# Side-chain edits at the interface of a minibinder and Rof

The target was the transcriptional antiterminator Rof from *Enterovibrio norvegicus*.

Target sequence: MIACDIHDYIEITCLYRIRVALTLKNGQVLDGIGTTTKTESMPSELNNPGLKRELLCFVLTHTPSGTMGRDESVEVDLMDILSMEALEENRHFSRIEF

Starting binder sequence: SRLEELEQRRRRNQRRKKANQKIINYPRQVLETGTAPPPPHPLPATRAEHAEDLEEAQAVLRRVLAEMAEVEAALQ

Modelled complex:
């Protein structure tokens, strides 16, 4: 079970703009800075208790250059993250396992 | 909708307040007692660095509290 303070560390990275590497369950690694979190309802539900998904808005530190694409930021489902590792030394954390 | 946006801001701010309080508690304890509980991922820090950490975290908390008050007023 993931400890409740995982959310606290996510918010810390956003508040203090800590550059991190997020390792996702699919093996992808994202390098950047979280900016905010948000909660979205899963679509397709009428009045049933809908599942909620919590997303981290994440600005990539190195993005593909020179296109008209919108690839500077992404939204990352917190349930897709395996680990978050600080890429710069800081006094808050070094590595958080989800 | 505006209501949904305000509720989302409220929840996020409460999490940010909680997280930042933990950030405040550590350097405050060191400065007040000369000892600290082990944090999960500490870096060594001098007392001056702890004082800077405390000041920064207190400024962040003031900003979060101000936004919380703004959101609560908008929800009234």
């Amino acid at each position: 079970m993931i400890a409740c303070d995982i959310h606290d560390y996510i918010e810390i990275t956003c508040l203090y703009r800590i550059r991190v590497a997020l390792t996702l369950k699919n093996g992808q690694v994202l390098d950047g800075i979280g900016t905010t979190t948000k909660t979205e309802s899963m679509p397709s539900e009428l009045n049933n208790p809908g599942l909620k998904r919590e997303l981290l808005c994440f600005v990539l530190t190195h993005t593909p250059s020179g296109t008209m694409g919108r690839d500077e930021s992404v939204e990352v489902d917190l349930m897709d993250i395996l680990s978050m590792e600080a890429l710069e030394e800081n006094r808050h954390f070094s590595r958080i396992e989800f | 909708s505006r209501l949904e946006e305000l509720e989302q801001r409220r929840r996020r701010n409460q999490r940010r307040k909680k997280a930042n309080q933990k950030i405040i508690n550590y350097p405050r304890q060191v400065l007040e007692t000369g000892t600290a509980p082990p944090p999960p991922h500490p870096l060594p820090a001098t007392r001056a660095e702890h004082a800077e950490d405390l000041e920064e975290a207190q400024a962040v908390l003031r900003r979060v509290l101000a936004e919380m008050a703004e959101v609560e007023a908008a929800l009234q």

All structures, and the effect of every edit, were computed predictions rather than measurements.

## The binder loop and the approach to target R91

The first mutant, H41Q in the binder's loop, was a poorer predicted binder than the starting design. H41 had rested against target S94, whereas the glutamine mutant could not be placed reliably on the target. Glutamine is also polar, but its flexible chain may have been a poor substitute for a flat, rigid ring.

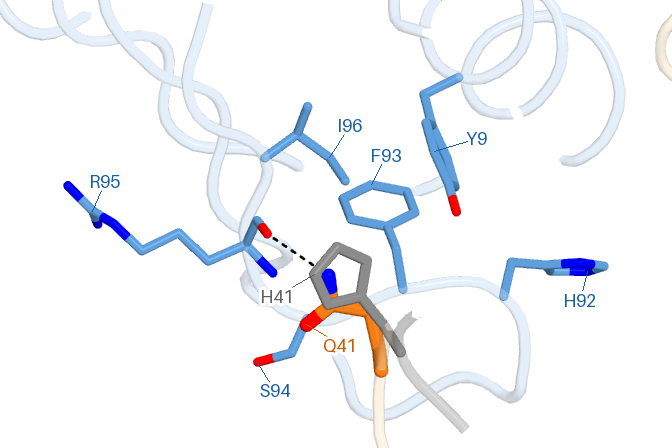
The H41Q edit, with the old side chain in gray, the new one in orange, and target residues including Y9, S94 and I96 in blue. The close-ups each come from a single predicted structure, whose polar contacts are dashed; the text goes by what most predictions agree on, which may be fewer bonds.

Computed binding went down with E49K, in the binder's second helix. E49 had only grazed target R91, and the position of the lysine was uncertain. Reversing the charge near an arginine could have turned a weak attraction into repulsion.

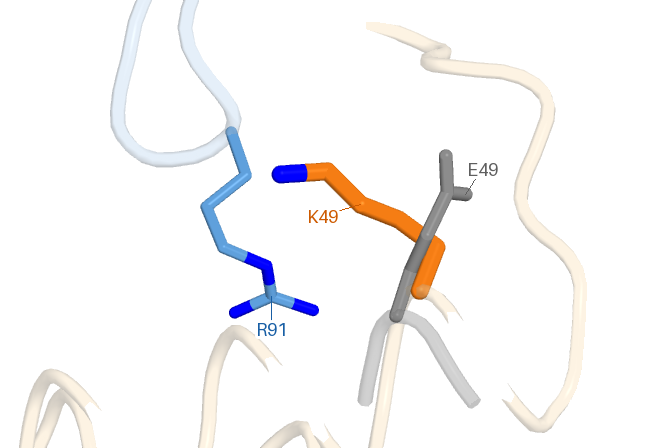
The E49K edit beside target R91.

## The binder helices at target T36 and Y16

The R12F mutant, altered in the first helix, was predicted to bind far more weakly. Binder R12 had hydrogen-bonded to target T36 and to the backbone of T37, while also lying against T37. No dependable arrangement emerged for the mutant, but a phenylalanine side chain cannot donate those hydrogen bonds, and its ring may have fitted this polar strand poorly.

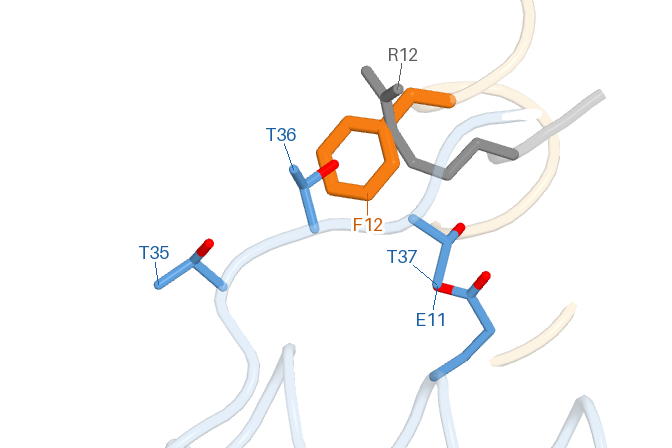
The R12F edit with target E11, T35, T36 and T37.

Further along the same helix, N20D reduced predicted binding. Binder N20 had formed a hydrogen bond with target Y16, and the mutant's contacts were unresolved. Aspartate has nearly the shape of asparagine, so the likely cost was chemical: it exchanged a hydrogen-bond donor for a negative charge beside a largely nonpolar surface.

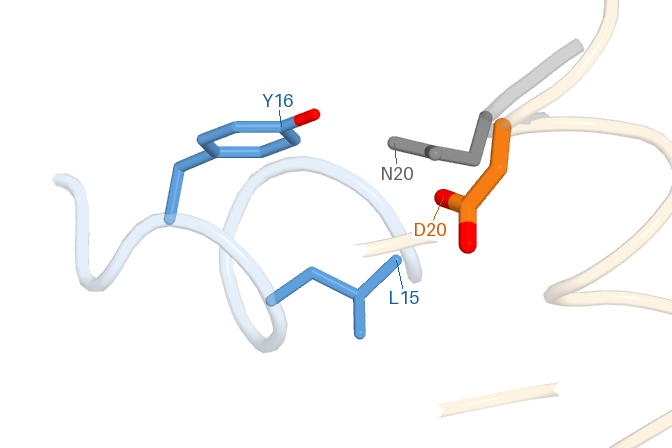
The N20D edit, laid onto the earlier design's pose, with target L15 and Y16.

The modelled interaction also got weaker with V60M, in the second helix. Binder V60 had sat against target L15 and Y16. Methionine kept the position hydrophobic but yielded no trustworthy complex, perhaps because its longer, more mobile side chain fitted less neatly than the compact valine.

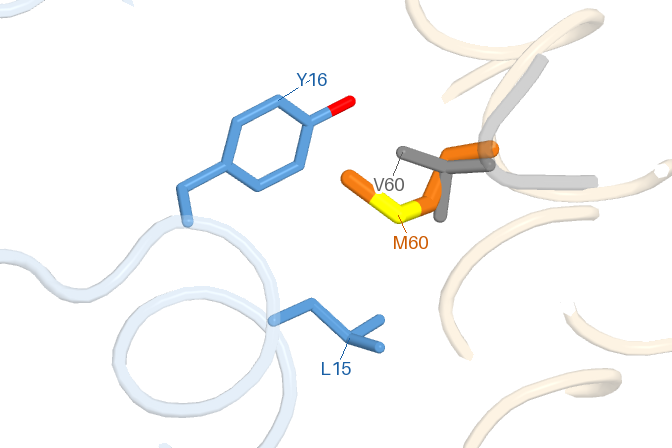
The V60M edit next to target L15 and Y16.

## The target's R91 loop and the helix bearing D8

With L43P, in the binder's loop, predicted binding was reduced. L43 had leaned on target E89 and N90, and how the mutant would dock remained unclear. Proline has a shorter reach than leucine and restricts the backbone, either of which might have disturbed the meeting of the two loops.

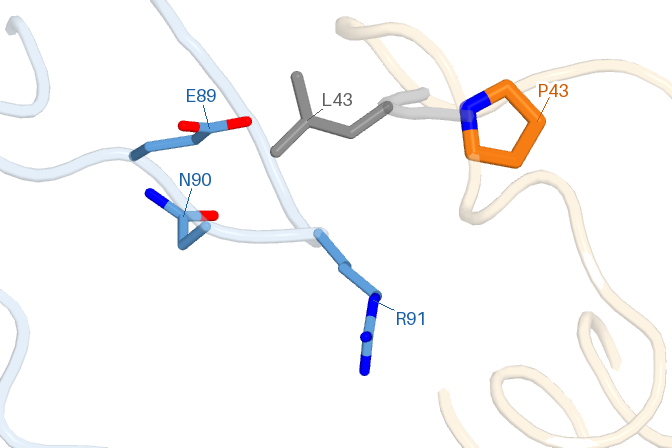
The L43P edit with target E89, N90 and R91.

E49P made a much poorer predicted binder. The marginal contact between binder E49 and target R91 did not explain so large a loss, and the mutant had no well-defined placement. Proline lacks the backbone amide hydrogen used in helical hydrogen bonding, so it may have distorted the second helix as well as removing a negative charge.

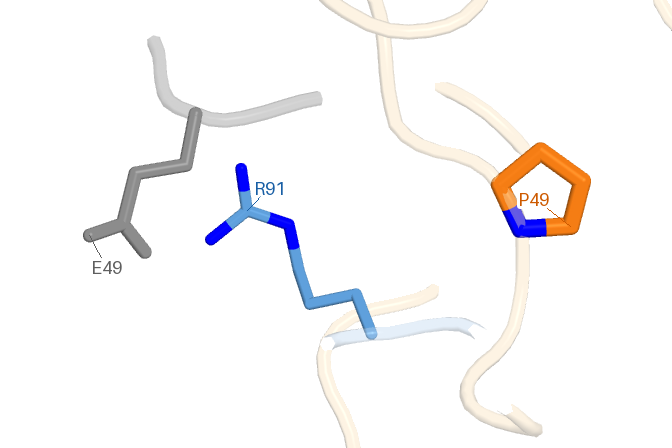
The E49P edit, superimposed on the earlier design's pose, near target R91.

In the first helix, A19Y weakened the modelled interaction. The methyl group of binder A19 had been tucked against D8 and I12 of the target helix. Although the tyrosine could not be located with confidence, such a close approach probably left little room for an aromatic ring.

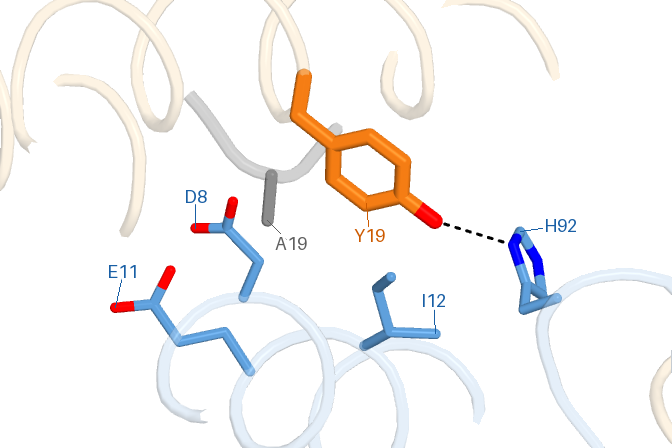
The A19Y edit among target D8, E11, I12 and H92.

The loop mutant A45E was predicted to bind more weakly. Binder A45 had just brushed target R91, and the glutamate gave no reliable contacts to compare. An acidic side chain near an arginine can form a salt bridge, but proximity alone brought no benefit here, and the contacts left the loss unexplained.

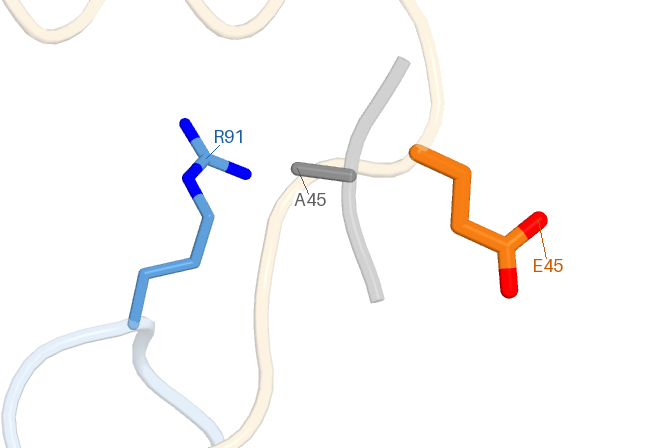
The A45E edit, overlaid on the earlier design's pose, with target R91.

Computed binding went down sharply with A19H. The snug fit of the binder's alanine against target D8 and I12 gave way to an uncertain complex. Together with A19Y, this suggested a preference for a small side chain, though size alone could not explain why histidine fared worse than the larger tyrosine.

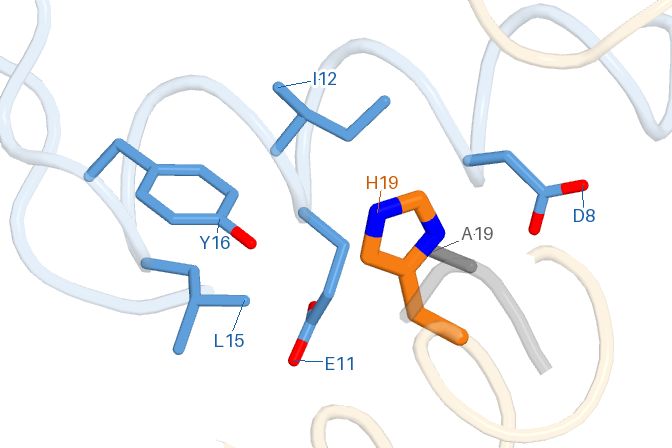
The A19H edit with target D8, E11, I12, L15 and Y16.

Predicted binding was greatly reduced by E49I. The light touch of binder E49 on target R91 again offered little explanation, and the isoleucine's position was unresolved. Lysine, proline and isoleucine all removed the negative charge, so attraction to R91 may have mattered more than the starting contact implied. Isoleucine's branching near the backbone may also have suited the helix less well. None of the edits to this point was carried forward.

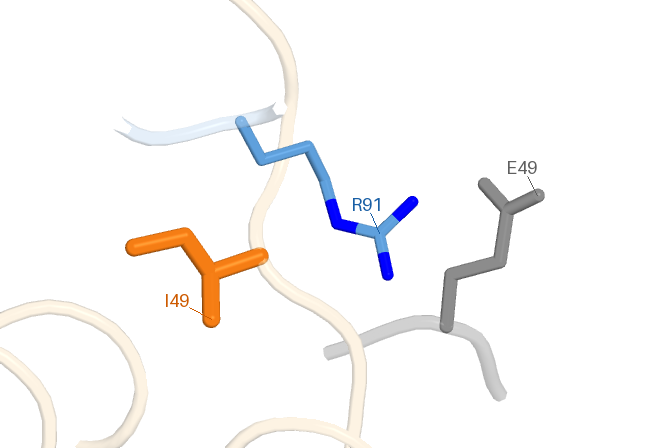
The E49I edit, laid onto the earlier design's pose, beside target R91.

## The first binder helix along target E11 to Y16

The R16F mutant was predicted to bind more tightly than the starting design. Binder R16 had lain against target E11 and L15 and formed a salt bridge with E11, whereas F16 packed against target C14 and L15. Covering this nonpolar patch with an aromatic ring appeared to be worth more than the salt bridge, whose charged partners must give up some contact with water to pair.

Contacts also shifted along the helix. Binder R15 gained hydrogen bonds to target T36 and the backbone of T37, and binder R12 exchanged its hydrogen bond to T36 for packing against it. Binder Q8 lost both its contact with target K38 and its hydrogen bond to the backbone of T39. The gain may therefore have reflected this rearrangement as well as the ring itself. R16F was kept, and this mutant became the best design so far.

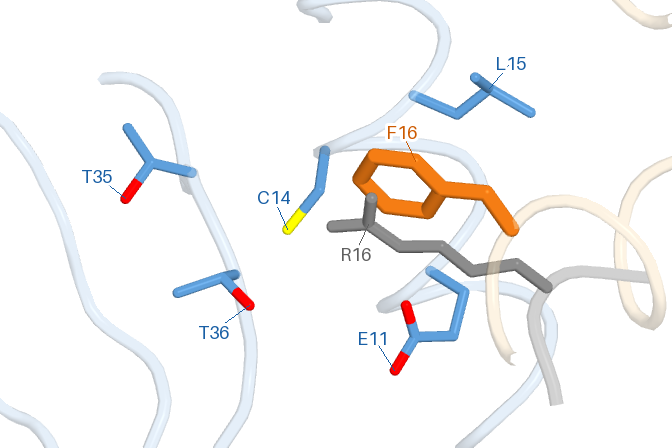
The R16F edit with target E11, C14, L15, T35 and T36.

When I23L was added to that design, the modelled interaction got much stronger. In the first helix, binder I23 had touched target I12, Y16 and H92. L23 retained I12 and Y16 but no longer met H92, and binder R15 stopped packing against target T37. These losses did not themselves explain the improvement. Leucine has the same volume as isoleucine but branches further from the backbone and generally favors helices more, so it may have settled more comfortably against I12 and Y16. The mutant carrying R16F and I23L became the best design so far.

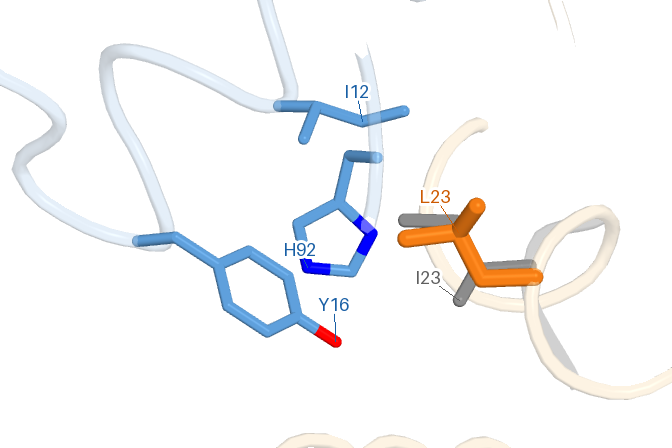
The I23L edit with target I12, Y16 and H92.

## The surfaces around target L15 and T36

V60I, in the second helix, was a far poorer predicted binder than the best design so far. Binder V60 had nestled against target L15 and Y16, but no credible docking was obtained with isoleucine, which is just one carbon larger. Since methionine had also been unfavorable in the starting design, the simplest inference was that this site had little spare room.

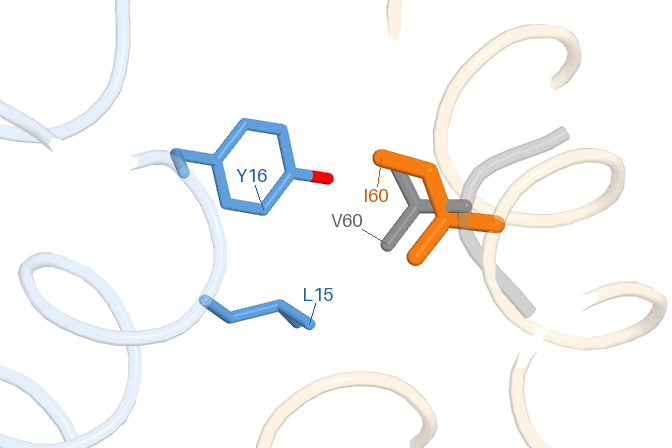
The V60I edit beside target L15 and Y16.

With R12L, computed binding went down steeply. In the best design so far, binder R12 rested on target T36 without its earlier hydrogen bond to that residue, yet the leucine mutant could not be positioned with any certainty. Leucine and phenylalanine had thus both been costly here, suggesting that arginine's reach or positive charge mattered beyond simple packing.

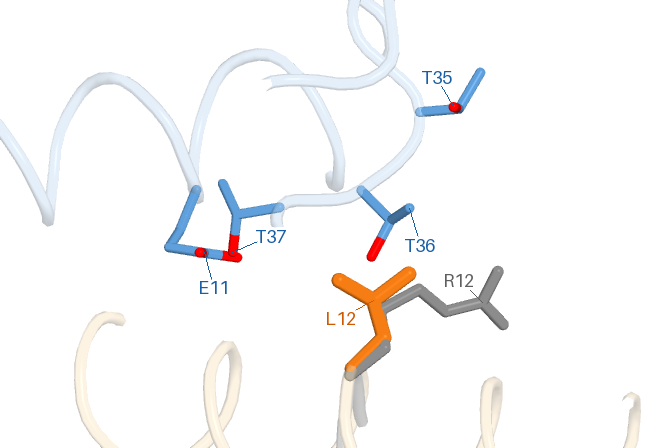
The R12L edit, superimposed on the earlier design's pose, with target E11, T35, T36 and T37.

The N20K mutant was predicted to bind much more weakly. Binder N20 had been touching target L15 and hydrogen-bonding to Y16, while the lysine's contacts remained undetermined. As aspartate had also reduced predicted binding, the position seemed to favor a short, neutral amide over a charge of either sign.

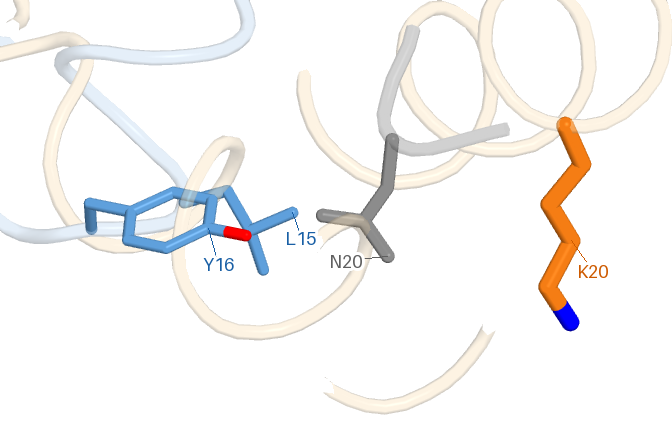
The N20K edit, overlaid on the earlier design's pose, near target L15 and Y16.

The modelled interaction got far weaker with V64F, in the second helix. Binder V64 had packed against target L15, and the mutant lacked a reliable bound arrangement. A phenyl ring may have been too bulky on this side of L15, even though one had been accommodated at binder position 16. Like V60I, R12L and N20K, this edit was discarded.

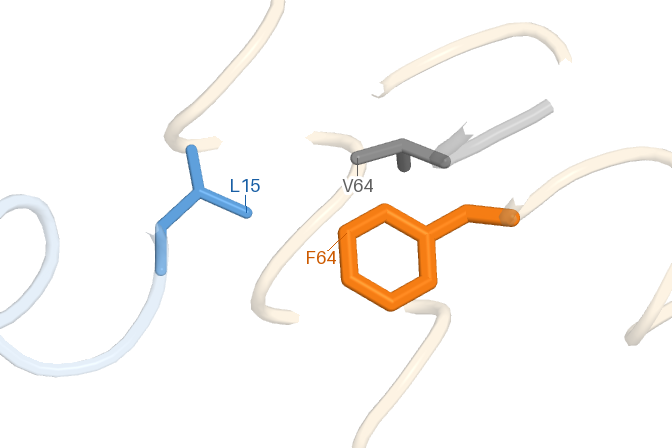
The V64F edit next to target L15.

## The complete interface

The best design overall carried R16F and I23L. It was a far better predicted binder than the starting design, and its interface was modelled with confidence.

Final binder sequence: SRLEELEQRRRRNQRFKKANQKLINYPRQVLETGTAPPPPHPLPATRAEHAEDLEEAQAVLRRVLAEMAEVEAALQ

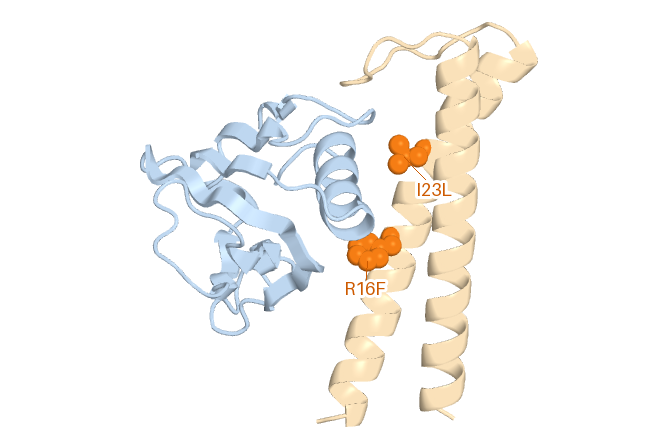
The whole final complex, with the target in pale blue, the binder in pale orange and the side chains that differ from the start as orange spheres.

The predictions favored a binder that covered the nonpolar face of the target helix, formed by I12, C14, L15 and Y16, with closely fitted side chains. On the binder, this meant an aromatic F16 against target C14 and L15, leucine in preference to isoleucine at position 23, and compact valines at positions 60 and 64. The neutral amide of binder N20 supplied a hydrogen bond to target Y16. Binder E56 also lay against Y16, and binder R63 hydrogen-bonded to the backbone of L15, though neither was edited.

Around this patch, the modelled complex paired opposite charges: binder R15 with target E11, binder K22 with target D8, and binder E49 and D53 with target R91. Of these binder residues, only E49 was varied, and glutamate was preferred to every replacement tried. At the target's strand, binder R15 hydrogen-bonded to T36 and T37, while binder R12 rested on T36. In the binder's loop, H41 met target Y9 and I96, and L43 met target R91, H92 and F93.

The predictions argued against larger side chains at binder positions 19, 60 and 64, hydrophobic replacements for R12, and either charge at position 20. They also disfavored losing the acid at 49, adding one at 45, glutamine at 41, and proline at 43 or 49. What they favored most was a precise hydrophobic fit on the target helix, where even a shifted or added methyl group could greatly change predicted binding.